The target is a bacterial GDP-mannose 6-dehydrogenase.

Target sequence: MKRKICVIGLGYVGLPLARLFSTKFETVGFDMNQARVDALMAGHDATFEVSDELLQDAIRNHDFICTTDLKKVEDCNFYVVAVPTPVDENNRPDLKPLWGASETVGKVISKGDIVVYESTVYPGVTEEECLPVVEKVSGLKFNKEFWKIFITTLLASSSEDKVKMR

Starting binder sequence: MRRRFDDDDDDREEREIAEELFDEALNDVRIYARKRKKRGGRSDGRKFFILLKIVIIIKQILYYLFL

Predicted structure:
């Protein structure tokens, strides 16, 4: 089966990840921010995580597309949720970006697809907060009609990853 | 890495492509580390950790898909 990758969230982690995937897999970057998408498709990353040279190479030579349009995402079969998980003023994870991304996945996910979530807090967050949203919006059942990958990174432990929120 | 399911040629090719992706991600870390050493800087530790996080994400995806 040929994988078609959608990276949801084109921030400090998502954009470099999507650019890298595009060198080997058909890849679409999705973000809700139209101004962000427009700048990226013009070949410039305002966060400076991906050089203009690398971004323009991905667009021109690897057919990398950034979009706010779910119609361009619908034929993907592998979704990587790379939205930030910032902490609020009480040091609790702010789950609003994850909920939004899960709603987006739910609108486009099909039977047999895989969704990847990166966990930076604790193991139950995805199962308690994200997968129910995907199930409700899609009408599909987790572990019967679609599957997930949990990714835990040791680098998400304290200070450096919290800066990525900004 | 275990290779028990090597006898599916389509999966083997996709695995090799994904391993090349992992090697590219590692090379990005190596290139950045050389630039950081040359500039003598702790000034951009955030970028180093972002690149390492990407390596870890790709590694875990590869293990899940091909193990």
């Amino acid at each position: 089966m040929k994988r078609k990758i959608c990276v949801i969230g084109l921030g400090y982690v998502g954009l470099p990840l999507a650019r890298l995937f595009s060198t080997k897999f058909e890849t679409v970057g999705f973000d809700m921010n139209q101004a962000r998408v427009d700048a990226l498709m013009a070949g410039h990353d305002a966060t400076f995580e991906v050089s203009d040279e690398l971004l323009q190479d991905a667009i021109r030579n690897h057919d990398f597309i950034c979009t706010t349009d779910l119609k361009k995402v619908e034929d993907c079969n592998f979704y990587v949720v790379a939205v930030p998980t910032p902490v609020d003023e009480n040091n609790r994870p702010d789950l609003k970006p994850l909920w939004g991304a899960s709603e987006t996945v739910g609108k486009v996910i099909s039977k047999g697809d895989i969704v990847v979530y990166e966990s930076t807090v604790y193991p139950g967050v995805t199962e308690e907060e994200c997968l129910p949203v995907v199930e409700k919006v899609s009408g599909l059942k987790f572990n019967k009609e679609f599957w997930k990958i949990f990714i835990t990174t040791l680098l998400a432990s304290s200070s450096e990853d919290k800066v990525k929120m900004r | 890495m275990r290779r028990r399911f090597d006898d599916d040629d389509d999966d083997r090719e996709e695995r090799e492509i994904a391993e090349e992706l992992f090697d590219e991600a590692l090379n990005d870390v190596r290139i950045y580390a050389r630039k950081r050493k040359k500039r003598g800087g702790r000034s951009d530790g955030r970028k180093f950790f972002i690149l390492l996080k990407i390596v870890i994400i790709i590694k875990q995806i590869l293990y899940y898909l091909f193990l």

Every structure and binding outcome described here is a computer prediction, not a measurement.

The first mutant carries I17L, in helix 1 of the binder, and is predicted to bind better than the starting design. Leucine lies against the target's K24 and F25, just as isoleucine does. Nearby, binder E14 gains a hydrogen bond to the backbone of target R3, and binder E20 settles against K24, while helix 2 trades a few contacts. Leucine branches farther from the backbone, which may let it fit this surface more comfortably. This mutant becomes the template, the design on which further replacements are made.

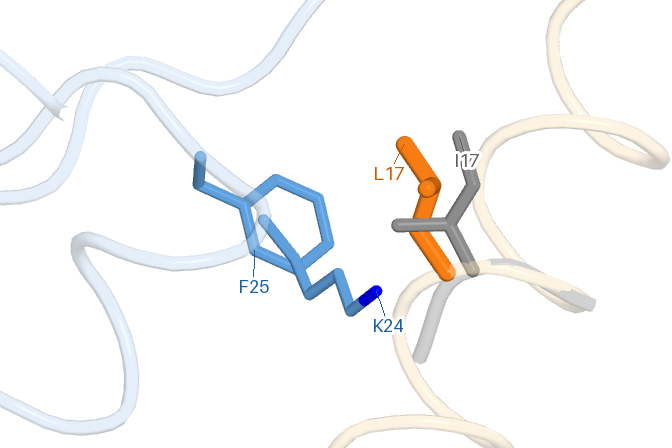
I17L with target K24 and F25, showing the old side chain in gray, the new one in orange and target residues in blue. Throughout, dashed lines are the polar contacts of just the one model drawn; some don't hold up in repeat predictions, and the text doesn't count them.

With G45H, in helix 2, computed binding stays about level. Neither glycine nor histidine holds a lasting contact with the target, although binder Q60 picks up one with target S158. The added ring seems to find no partner, and the template keeps its glycine.

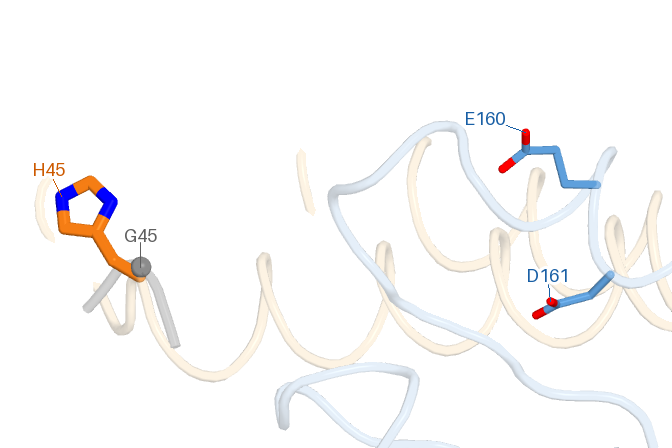
G45H, shown with target E160 and D161.

F49R, also in helix 2, leaves predicted affinity essentially unchanged. The phenylalanine rests against target L155, whereas arginine makes no consistent contact. That hydrophobic contact therefore appears dispensable. The replacement is not carried forward.

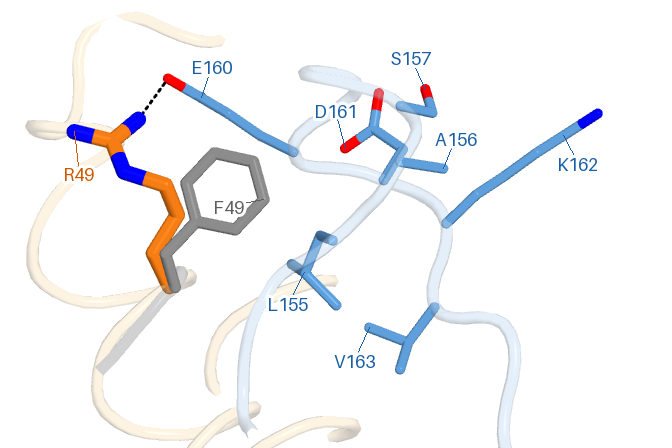
F49R beside target L155, K162 and neighbouring residues.

The loop replacement G41H is expected to make little difference. The position stays out of contact with the target before and after. Elsewhere, binder E14 loses its salt bridge to target R3 and binder F49 leaves target L155, so individual contacts can evidently come and go without changing the outcome. The template stands.

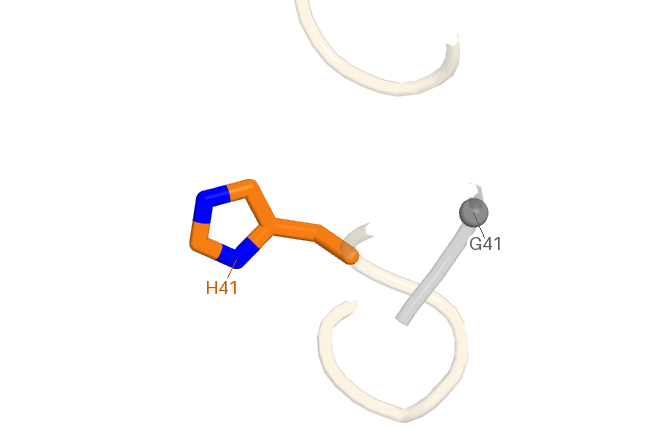
G41H, with no target residue near enough to be drawn.

A mutant combining E20A, I54V and L65F is predicted to bind worse. In helix 1, alanine still touches target K24 but cannot form the glutamate's salt bridge. In helix 2, the shorter valine keeps target L17 and loses P16, while phenylalanine at 65 adds the target's R3 and I114 to the existing contact with F78. The lost charge pair is a plausible cause, but three simultaneous changes cannot be told apart. None is kept.

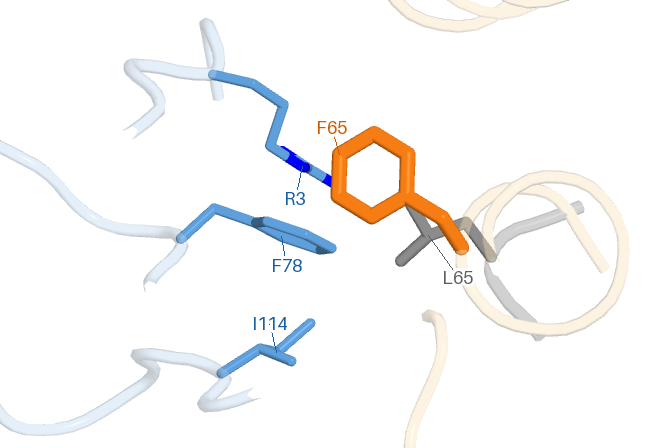
L65F with target R3, F78 and I114.

When E20N is made alone, predicted affinity falls. Asparagine remains against target K24, but its neutral amide cannot make a salt bridge with the lysine. Alanine and asparagine both remove the negative charge, which suggests that an acidic residue is useful here. The template retains E20.

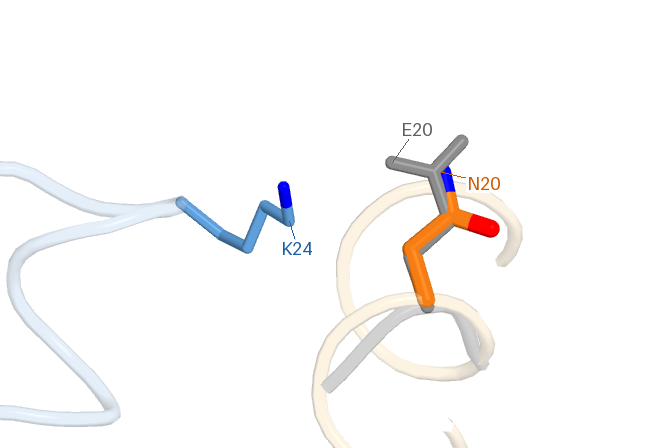
E20N next to target K24.

Together, E24Y, F49H and I58E are expected to hurt badly, and the model can no longer place the binder reliably. In the template, binder E24 pairs with target R19 and touches L20, binder F49 meets target L155, and binder I58 lies against the target's L17 and L20. Tyrosine cannot reproduce the charge pair, and glutamate brings a charge to a patch of leucines, where shedding water would be costly. Either could explain the result, and histidine cannot be ruled out. The mutant is dropped.

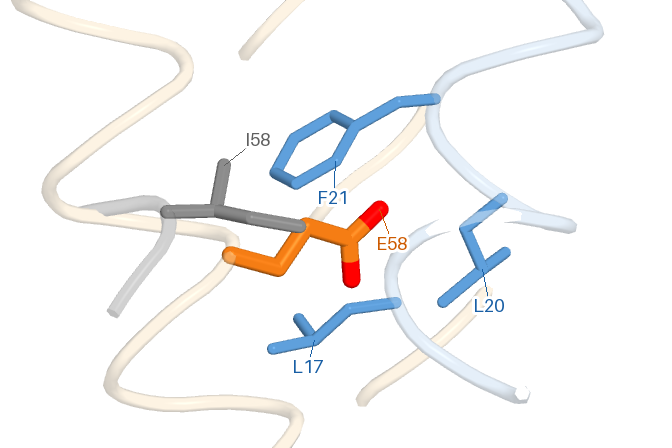
I58E with target L17, L20 and F21.

Computed binding goes down sharply with L17V in the binder. Valine still touches the target's K24 and F25, but binder E14 loses its backbone hydrogen bond and close packing with target R3, and binder E20 no longer rests against K24. Valine is shorter than leucine and, like isoleucine, branches right beside the backbone. The order of the three suggests that this site prefers a side chain with reach and a slim base. Leucine stays.

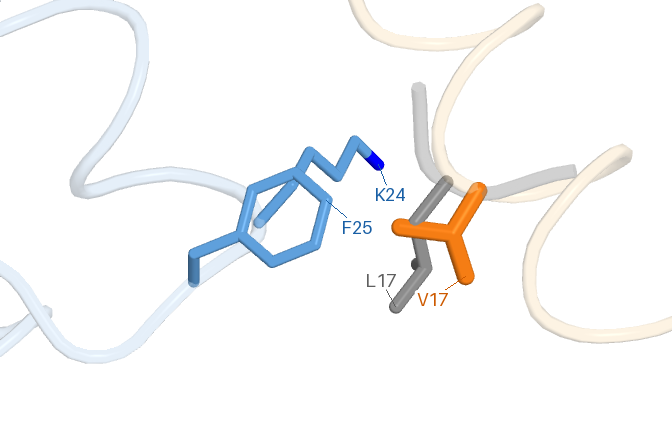
L17V against target K24 and F25.

Q60N, in helix 2, is predicted to bind about as well as the template. The shorter amide keeps the contact with target I151, although neighbouring binder I61 loses its own contact with that residue. The exact length at 60 seems to matter little, and glutamine remains.

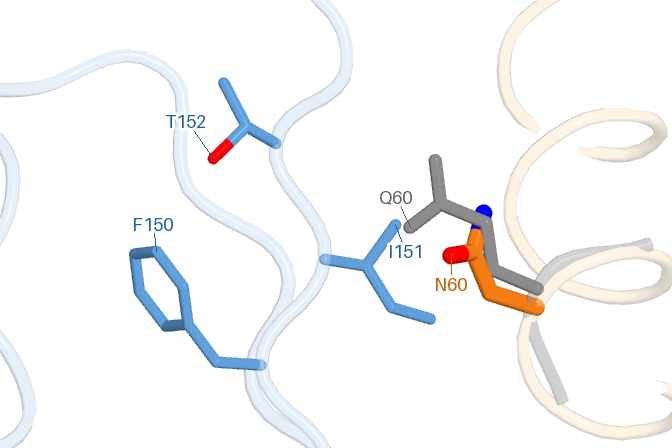
Q60N beside target F150, I151 and T152.

A25R, in helix 1, is expected to hurt severely. The template's alanine only grazes target L20, and with arginine no dependable binding arrangement emerges. A light contact need not mean spare room: a long side chain may be crowded here, and its positive charge may also be repelled by the nearby target R19. Alanine is retained.

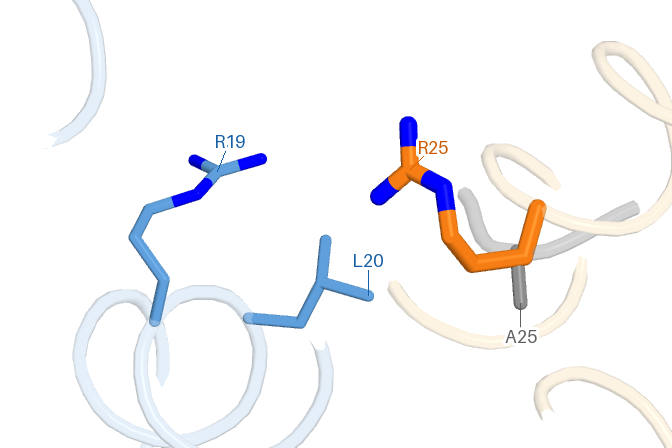
A25R near target R19 and L20.

Predicted affinity falls steeply with E14I, also in helix 1. Glutamate engages target R3 through packing, a salt bridge and a hydrogen bond to its backbone. Isoleucine gives up all of these and touches target F25 instead. Since the G41H mutant loses the salt bridge without penalty, the likely problem is the loss of every polar link to R3 at once. The template keeps E14.

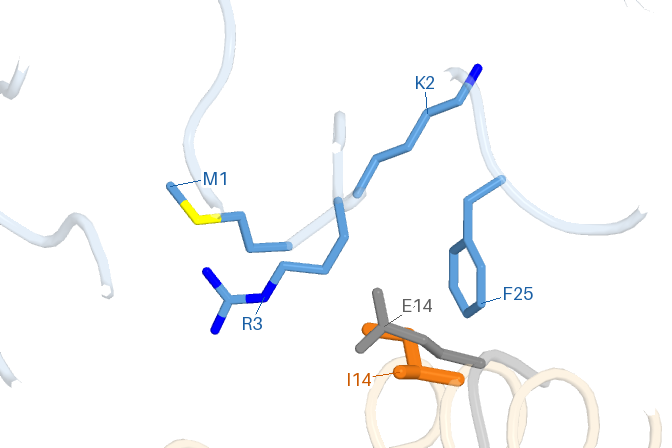
E14I among target M1, K2, R3 and F25.

For the combination D28N, L52V and I58A, computed binding goes far down, and the binder shifts on the target. Binder D28 and L52 only brush the target's R19 and L155, respectively, while I58 sits against the target's L17 and L20. None of the new residues holds a contact. Cutting isoleucine back to alanine removes the most substantial of these interactions and is the leading suspect, though it is not tested alone. All three replacements are discarded.

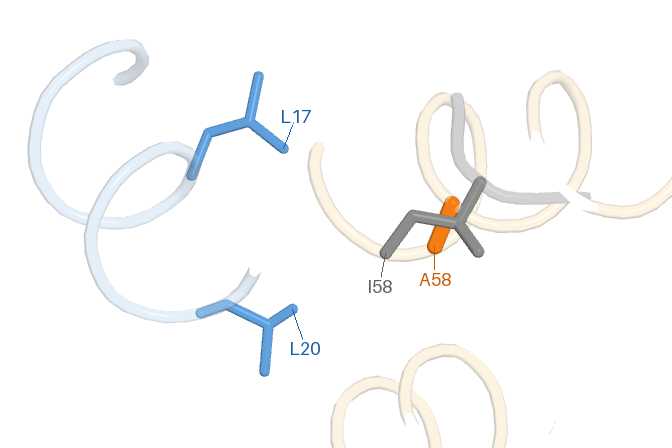
I58A with target L17 and L20.

The mutant with A18L, L21A and K53R is predicted to bind much better. In helix 1, leucine at 18 makes a real contact with target F25, which alanine hardly reaches. Alanine at 21 keeps target L20 but gives up F21, K24 and F25, and binder I58 now reaches target F21. In helix 2, arginine preserves the lysine's contacts with target V13 and T153 and adds a salt bridge to E118. A few contacts elsewhere disappear, including the hydrogen bond from binder E14.

Moving bulk from 21 to 18 may let the helices seat better, and arginine's broad charged group may reach E118 more readily. No replacement can be credited individually. All three enter the new template.

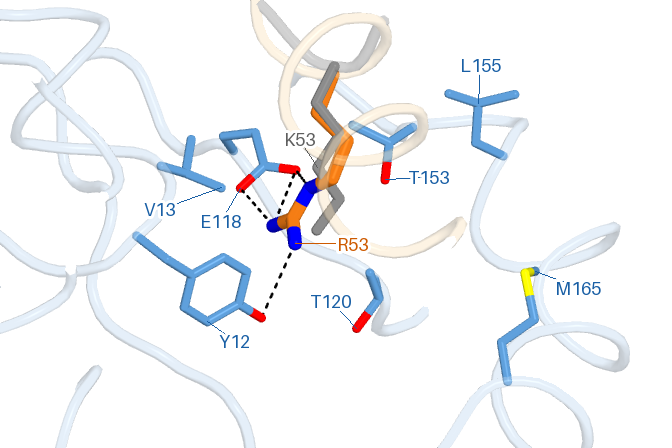
K53R with target V13, E118, T153 and surrounding residues.

With A25L, F49W and I61Y, predicted affinity drops greatly and the binder's placement becomes uncertain. In the template, binder A25 skims target L20, F49 lies against the target's L155 and K162, and I61 meets target F78. Each replacement is larger, so crowding is a reasonable guess. It would agree with the A25R result, but the share of each change is unknown. The template is unchanged.

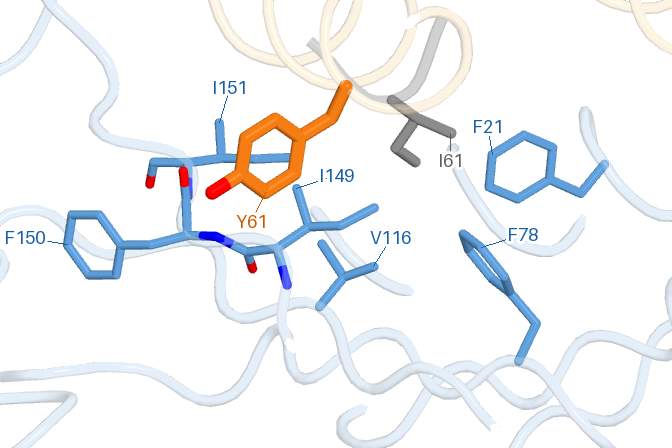
I61Y, overlaid on the template's pose, with target F21, F78, V116 and I149 to I151.

Combining L17K, E20D and I50V leaves computed binding about where it is. Lysine keeps the contacts with target K24 and F25, perhaps through its long hydrocarbon stem, though its charge comes near that of target K2. Aspartate touches K24 without the salt bridge, and valine at 50 keeps target Y12 while adding V13. Binder E14 trades its salt bridge with target R3 for a backbone hydrogen bond, and binder D11 bonds to the backbone of target M1.

Unlike asparagine and alanine, aspartate keeps a negative charge at 20, which may matter more than the salt bridge itself. Gains and losses could also be cancelling. These replacements are not adopted.

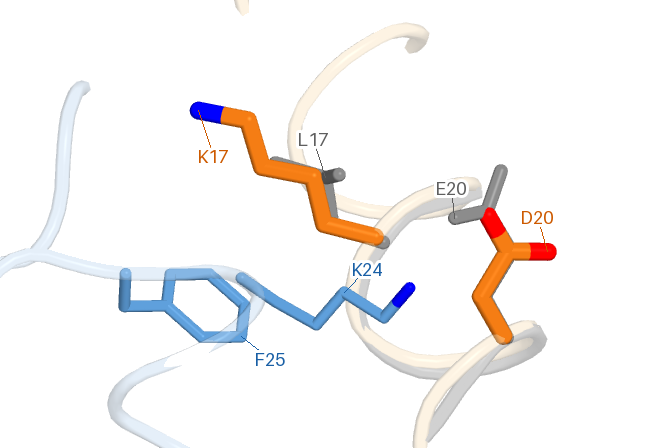
L17K and E20D beside target K24 and F25.

I50T, in helix 2, is expected neither to help nor to hurt appreciably. Threonine touches target V13 in place of Y12, and binder R46 takes up a contact with Y12. The site apparently accepts a smaller, more polar residue. Isoleucine stays in the template.

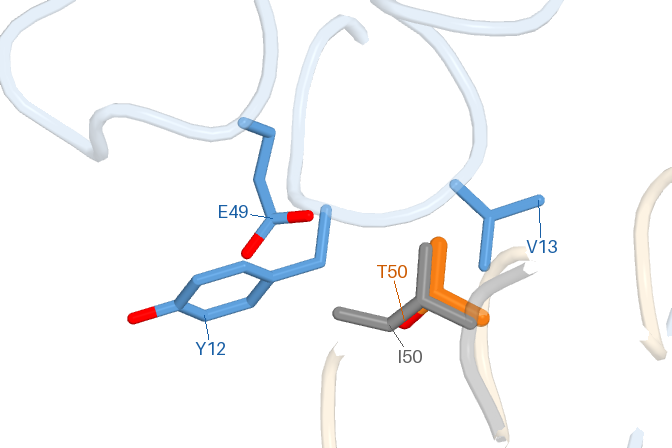
I50T with target Y12, V13 and E49.

Predicted affinity holds roughly steady with R42A, I54V and Y64A. Loop position 42 has no stable contact in either form. Valine at 54 exchanges a firm contact with target P16 for glancing ones with V13, P16, L17 and L20, and alanine at 64 still touches target I149. These positions seem to tolerate trimming, which also makes I54V a less likely culprit in the earlier mutant with E20A and L65F. The template is retained.

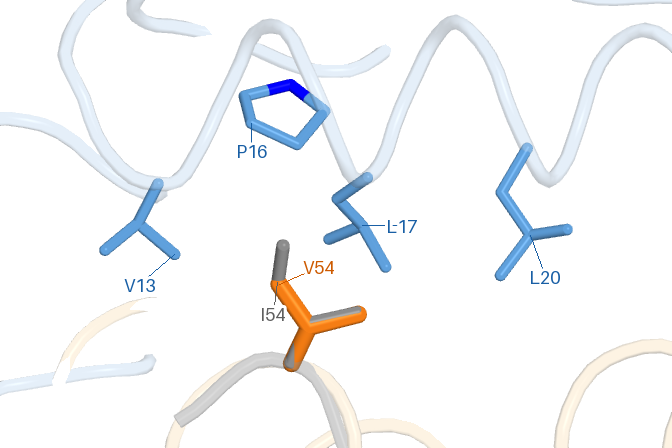
I54V among target V13, P16, L17 and L20.

The best design overall carries I17L, A18L, L21A and K53R. It has a confidently modelled interface and is predicted to bind much better than the starting design.

Final binder sequence: MRRRFDDDDDDREERELLEEAFDEALNDVRIYARKRKKRGGRSDGRKFFILLRIVIIIKQILYYLFL

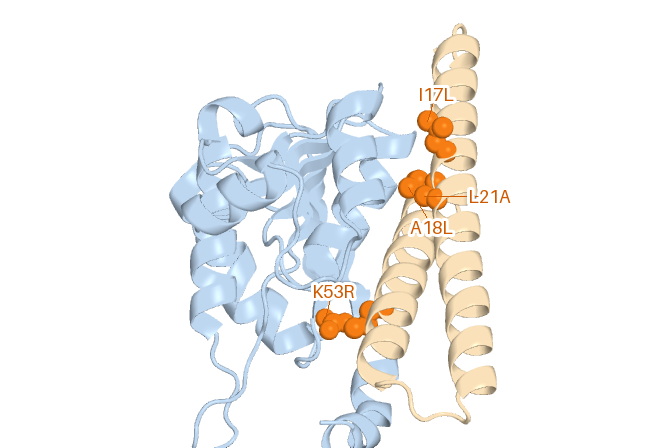
The final complex, with the target in pale blue, the binder in pale orange and the side chains that differ from the start as orange spheres.

Against this target, the predictions favor two helices that combine hydrophobic packing with well-placed charges. In binder helix 1, they favor leucine at 17 against the target's K24 and F25, and leucine at 18 together with alanine at 21. They also favor acidic residues facing the target's basic ones: E14 at R3, E20 at K24 and, on weaker evidence, E24 at R19. In binder helix 2, the favored design uses isoleucines at 57, 58 and 61 to cover the target's L17, F21, F78 and I151, with arginine at 53 pairing with target E118. Binder positions 41, 42, 45, 49, 50, 54, 60 and 64 each accept at least one replacement with little predicted effect.

The clearest things to avoid in the binder are valine at 17, isoleucine in place of the acid at 14, loss of the negative charge at 20, and arginine at 25, where a small side chain appears best. Charging or shrinking position 58 and enlarging 61 also look unfavorable, although that evidence comes only from combined replacements.